# Design review: a nanobody against small ribosomal subunit protein bS6

The target is small ribosomal subunit protein bS6 from unclassified Candidatus Omnitrophota.

Target sequence: MNDYEGLFITKSDLKEEELKNVLKVITDVIAKNGGSVTKEENWGKRQLAYPIKKAKEAYYHKIDFTAPTDSITKMEGAYRLNADILRTMITRK

Starting nanobody, numbered sequentially along the chain: QVQLVESGGGLVQPGGRLRLSCAASGFTSSIFLTQWYRQSPGTERELVAAIWFIGGVPDYGDSVKGRFTISRDNAKTTVYLEMNSLKPEDTATYYCSAETKYGRYWGRGTQVTVSS

The structures and binding effects described here, however plausible, are computed predictions rather than measurements.

## 1. W52Y and G55Y

W52Y and G55Y, when placed in the starting design, shift predicted binding unfavorably. In CDR2, W52 lies against target L7, I9, Y50, I52, Y60, R87 and M89 and hydrogen-bonds to Y50. The smaller tyrosine packs against only L7, I9 and M89, and bonds to Y60 instead. Binder Y55 adds contacts around target E5, but binder Y37 loses its hydrogen bond to the target A49 backbone. Losing the broad indole ring is a plausible cost, although neither mutation is isolated. The starting design remains the baseline.

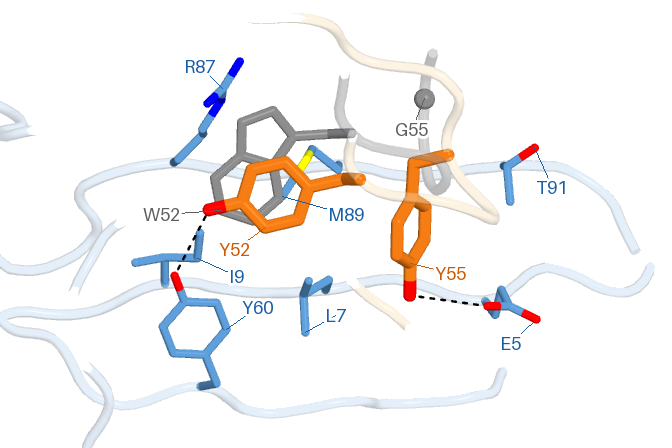
W52Y and G55Y, with old side chains in gray, new ones in orange, and target residues including E5, L7, Y60 and M89 in blue. Only one of the repeated predictions is pictured each time, with dashes for its possible hydrogen bonds; a bond that most other predictions lack is treated as absent in the text.

## 2. T100I and K101R

With T100I and K101R, the modelled complex seems more tightly bound. Both CDR3 positions keep their backbone hydrogen bonds to target R46. The arginine, like the lysine before it, forms a salt bridge with target E41 and rests against W43. These unchanged contacts do not explain the gain or show which mutation supplies it. Both enter the baseline.

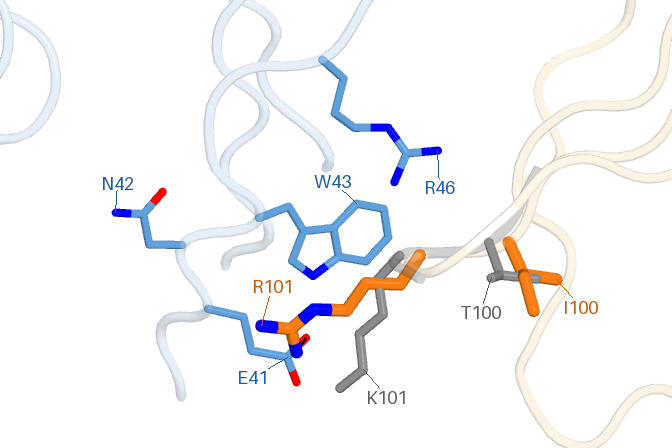
T100I and K101R beside target E41, N42, W43 and R46.

## 3. G55S and R104Y

For G55S with R104Y, predicted affinity is sharply down. In the baseline, G55 in CDR2 grazes target M89, I90 and T91, while R104 in CDR3 lies against target A49. The mutant cannot be placed reliably on the target, so there are no new contacts to compare and the loss cannot be assigned to either site. The baseline stands.

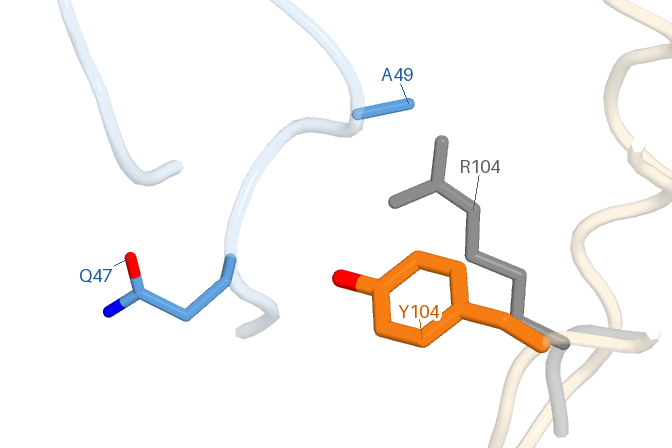
R104Y near target Q47 and A49, with the mutant laid onto the baseline pose.

## 4. W52F and G55S

Placing W52F and G55S in the baseline shifts predicted binding very unfavorably. Binder W52 covers target L7, I9, Y50, Y60 and M89. Phenylalanine offers a smaller ring and lacks the NH that can hydrogen-bond to Y50. That may matter, but the mutant's binding geometry is uncertain, and G55S is shared with the previous mutant, so the serine could also be responsible. Neither mutation is kept.

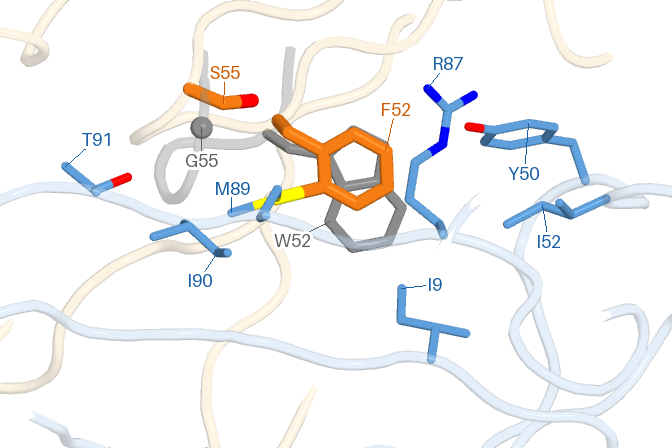
W52F and G55S among target residues including I9, Y50, I52 and M89.

## 5. T34M and P58K

With T34M and P58K, the complex is predicted to be more tightly bound. Neither position 34 in CDR1 nor position 58 in CDR2 touches the target consistently, before or after. The one new contact is between binder V57 and target M89. An indirect adjustment of the loops could account for this, though neither mutation can be credited alone. Both join the baseline.

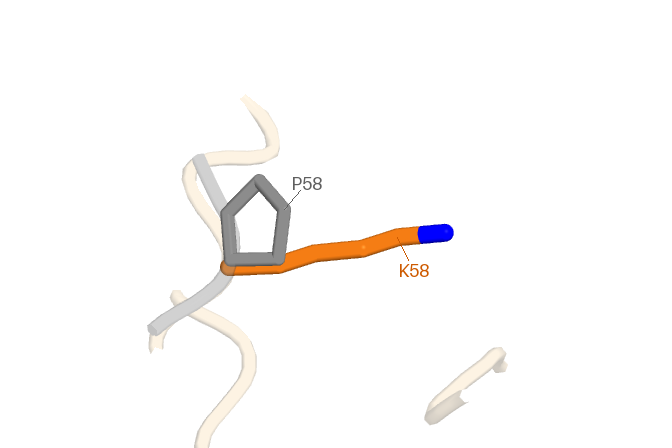
P58K, with no target residue close enough to be drawn.

## 6. A50V and W52Y

The affinity prediction for A50V with W52Y is down by a large margin. In CDR2, binder A50 touches target Y50, whereas the valine meets A49. Tyrosine at binder position 52 retains only target M89 from the tryptophan's broad patch. Binder Y37, D59 and R101 also lose one hydrogen bond each. The branched valine may disturb the fit around target Y50, compounding the loss of the larger ring. The baseline is unchanged.

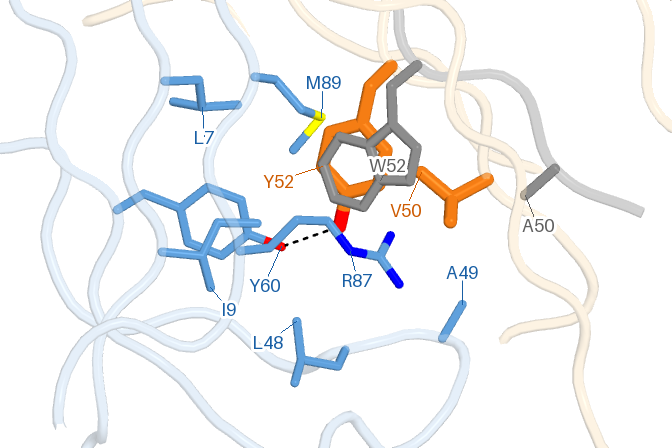
A50V and W52Y with target residues including L7, A49, Y60 and M89.

## 7. D59E

D59E, when placed in the baseline, shifts computed binding unfavorably. This CDR2 aspartate packs against target Y50, hydrogen-bonds to it and forms a salt bridge with target R87. Glutamate preserves the packing and the salt bridge but loses the hydrogen bond, and binder R101 loses its bond to the target N42 backbone. The extra methylene probably leaves the carboxylate poorly placed to serve both partners. D59 stays.

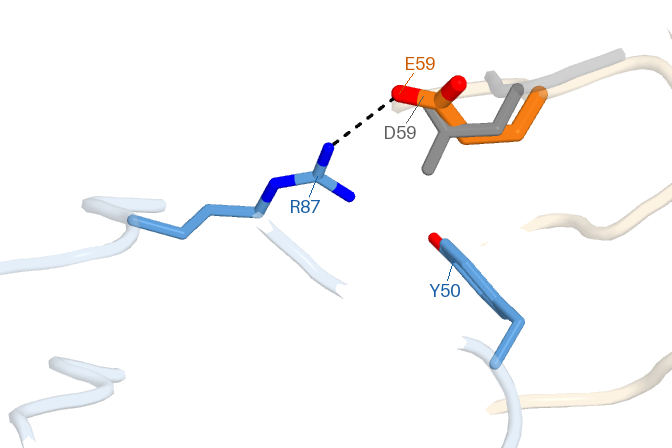
D59E beside target Y50 and R87.

## 8. G55N and R104Y

With G55N and R104Y, the modelled complex seems more loosely bound. Binder N55 settles against target M89, which glycine only brushes. Binder Y104 keeps the contact with target A49 and adds a hydrogen bond to the Q47 backbone. Elsewhere, binder I54 trades target E5 for T91, binder W52 loses target L7, and binder F32 loses target R46. The local gains may come at the expense of neighboring packing. Neither mutation is carried forward.

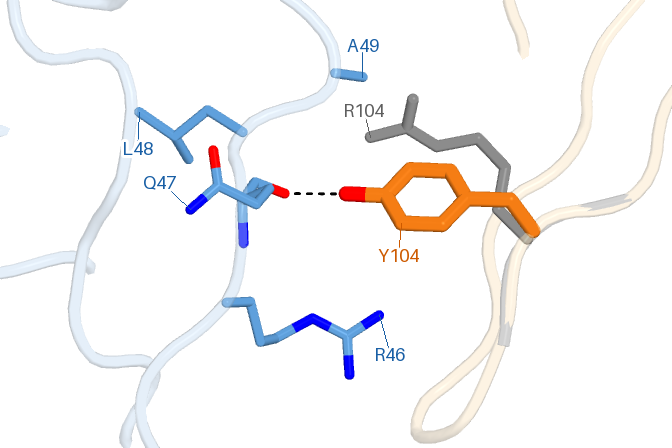
R104Y alongside target R46, Q47, L48 and A49.

## 9. I100T

For the reversion I100T, predicted affinity is up. Either residue at this CDR3 position makes a backbone hydrogen bond to target R46. Binder F32 loses its contact with R46, and binder R101 its bond to the target N42 backbone, so the contacts do not explain the improvement. Threonine is preferred in this background, which hints that K101R supplies the gain in mutant 2 without establishing it. The baseline now carries T34M, P58K and K101R.

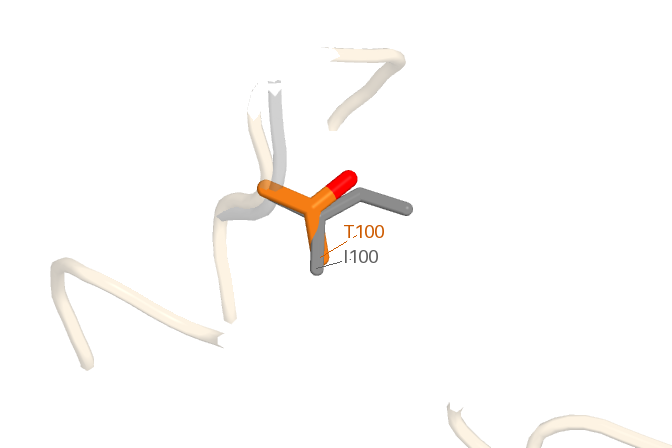
I100T, with no target residue near enough to be shown.

## 10. R101K and R104Q

R101K and R104Q, when placed in the baseline, leave predicted binding about where it was. Binder K101 reproduces the arginine's contacts with target E41, W43 and R46, while Q104 only skims target A49. This suggests that either long, positive side chain can serve at 101 and that the packing of R104 matters little, although opposing effects could be cancelling. The baseline keeps both arginines.

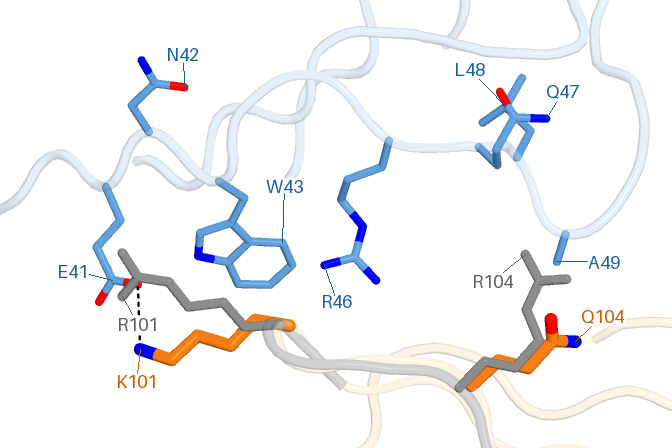
R101K and R104Q with target residues including E41, W43, R46 and A49.

## 11. G103A and R104L

With G103A and R104L, the computed complex seems more tightly bound. In CDR3, G103 lightly touches target R46 and R104 rests on target A49, but neither replacement holds a steady contact. Binder Q35 gains packing against target Y50. Alanine might restrain the loop, or removing a positive charge might ease the approach to target R46, but neither effect is tested separately. Both mutations enter the baseline.

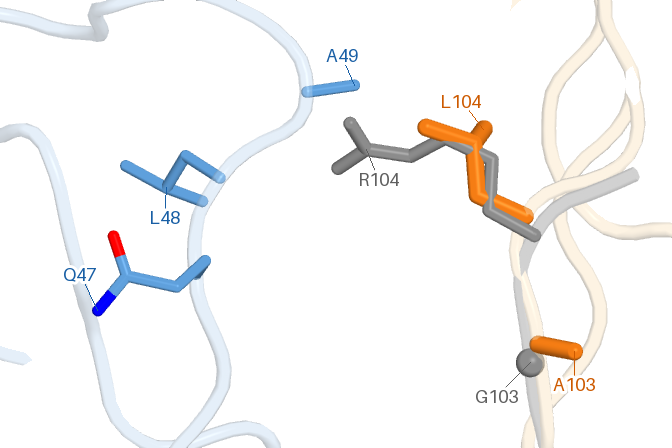
G103A and R104L near target Q47, L48 and A49.

## 12. F32D and R101Y

Predicted affinity for F32D with R101Y is steeply down. F32 in CDR1 normally sits against target L7, W43 and Y60, and binder R101 pairs with target E41. The mutant has no dependable modelled pose. By inference, aspartate brings a charge to a largely nonpolar patch while tyrosine removes a salt bridge, and either could be costly. The baseline is retained.

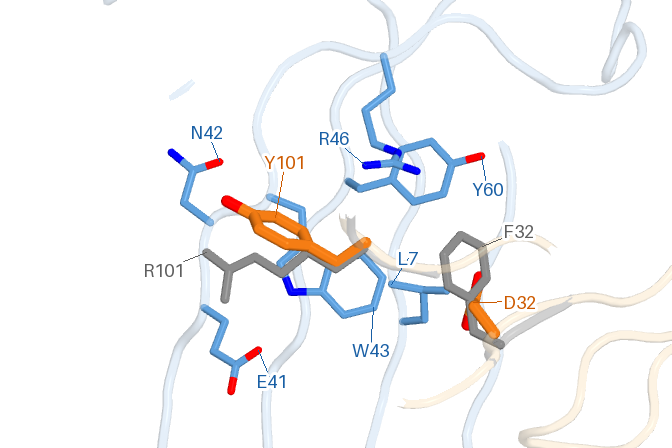
F32D and R101Y laid onto the baseline pose, near target residues including L7, E41, W43 and Y60.

## 13. G55E

Introducing G55E into the baseline moves predicted binding in an unfavorable direction. Where glycine makes only glancing contact, glutamate packs against target M89 and hydrogen-bonds to the I90 backbone. It also comes close to the like-charged target E76, and binder I54 loses contact with target G6. Repulsion may contribute, but mutants carrying neutral tyrosine, serine or asparagine here also fare worse. A preference for glycine's small size or backbone freedom would fit them all, though only glutamate is tested alone. G55 stays.

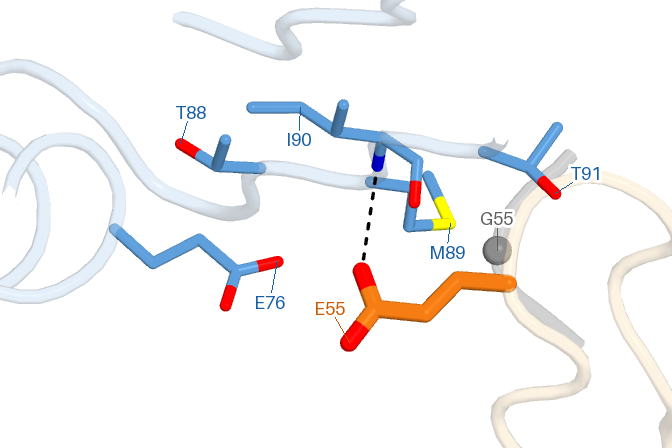
G55E beside target E76, T88, M89, I90 and T91.

## 14. L33K and E99Q

With L33K and E99Q, the complex is predicted to be far more loosely bound. In the baseline, L33 in CDR1 leans on target Y50, and E99 in CDR3 forms a salt bridge with target R46. No trustworthy arrangement emerges for the mutant. Putting a charge at a nonpolar contact and neutralizing the partner of R46 are both plausible causes. Neither mutation is adopted.

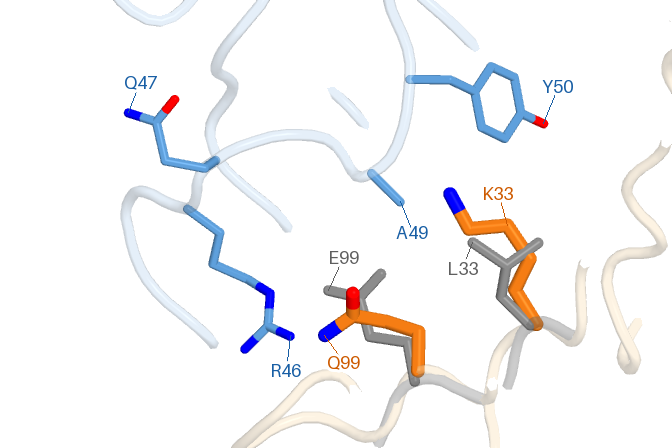
L33K and E99Q laid onto the baseline pose, with target R46, Q47, A49 and Y50.

## 15. D59V

For D59V, computed affinity is down heavily. Valine still touches target Y50 but can make neither the hydrogen bond to it nor the salt bridge with target R87. Binder L33 and Q35 also come away from Y50, and binder W52 from target I52. The aspartate's polar interactions therefore appear to support the surrounding packing. The baseline keeps D59.

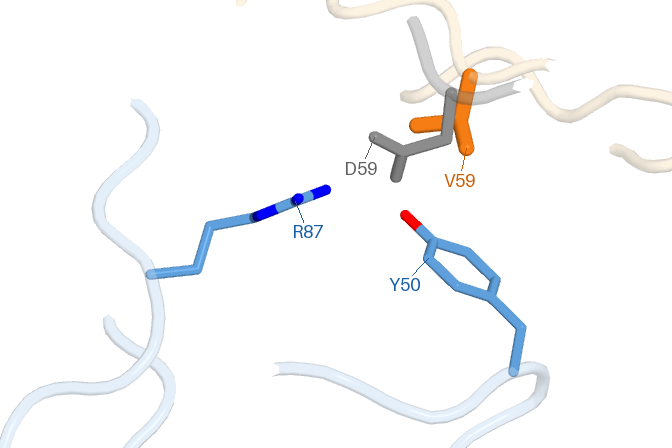
D59V next to target Y50 and R87.

## 16. D59N

D59N, when placed in the baseline, produces a large unfavorable shift in predicted binding. Asparagine is close to aspartate in shape and hydrogen-bonds to both target Y50 and R87, but it cannot form the salt bridge. Binder F32 gains a contact with target R46, while binder L33, Q35 and W52 lose the same packing as with valine. Both neutral replacements cost more than glutamate does in an earlier baseline, suggesting that charge matters most here and length next. The baseline stands.

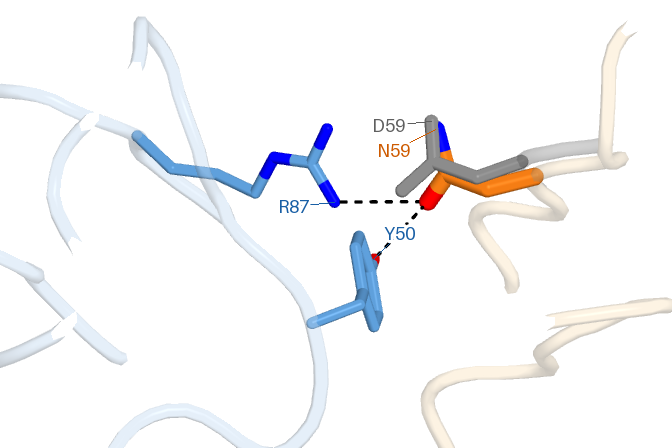
D59N next to target Y50 and R87.

## The resulting design

The best design is mutant 11, which differs from the start by T34M, P58K, K101R, G103A and R104L. Its predicted binding is far better than that of the starting nanobody, and its interface is modelled with confidence.

Final sequence: QVQLVESGGGLVQPGGRLRLSCAASGFTSSIFLMQWYRQSPGTERELVAAIWFIGGVKDYGDSVKGRFTISRDNAKTTVYLEMNSLKPEDTATYYCSAETRYALYWGRGTQVTVSS

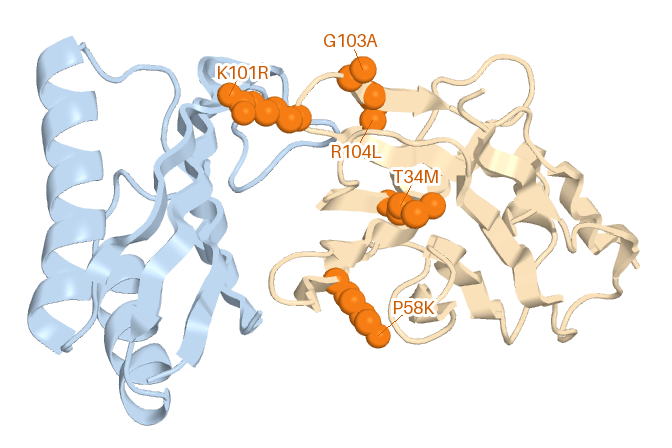
The whole final complex, with the target in pale blue, the binder in pale orange and side chains that differ from the start as orange spheres.

## What this target wants from a binder

The predictions favor broad nonpolar coverage of the target's strands. Binder W52 spans target L7, I9, Y60 and M89 and reaches loop residues Y50 and I52. Binder F32 covers target L7, W43 and Y60, and binder I54 and V57 extend the packing around target M89. Target Y50 is a focal point, surrounded by binder L33, Q35, L47, A50, W52 and D59, while framework Y37 bonds to the adjacent target A49 backbone.

Three charge pairs accompany this packing: binder D59 with target R87, binder E99 with target R46, and binder arginine or lysine at 101 with target E41. The case for aspartate at 59 is the clearest, resting on three single mutations. Threonine is favored over isoleucine at binder position 100.

The predictions argue against lengthening or neutralizing D59 and against glutamate at 55. With less certainty, because the mutations come in pairs, they also disfavor smaller rings at 52, other replacements for G55, valine at 50, charges at 32 or 33, and tyrosine at 104. They favor preserving the central contacts and varying positions around them, since four of the five retained mutations, at 34, 58, 103 and 104, make no steady contact with the target.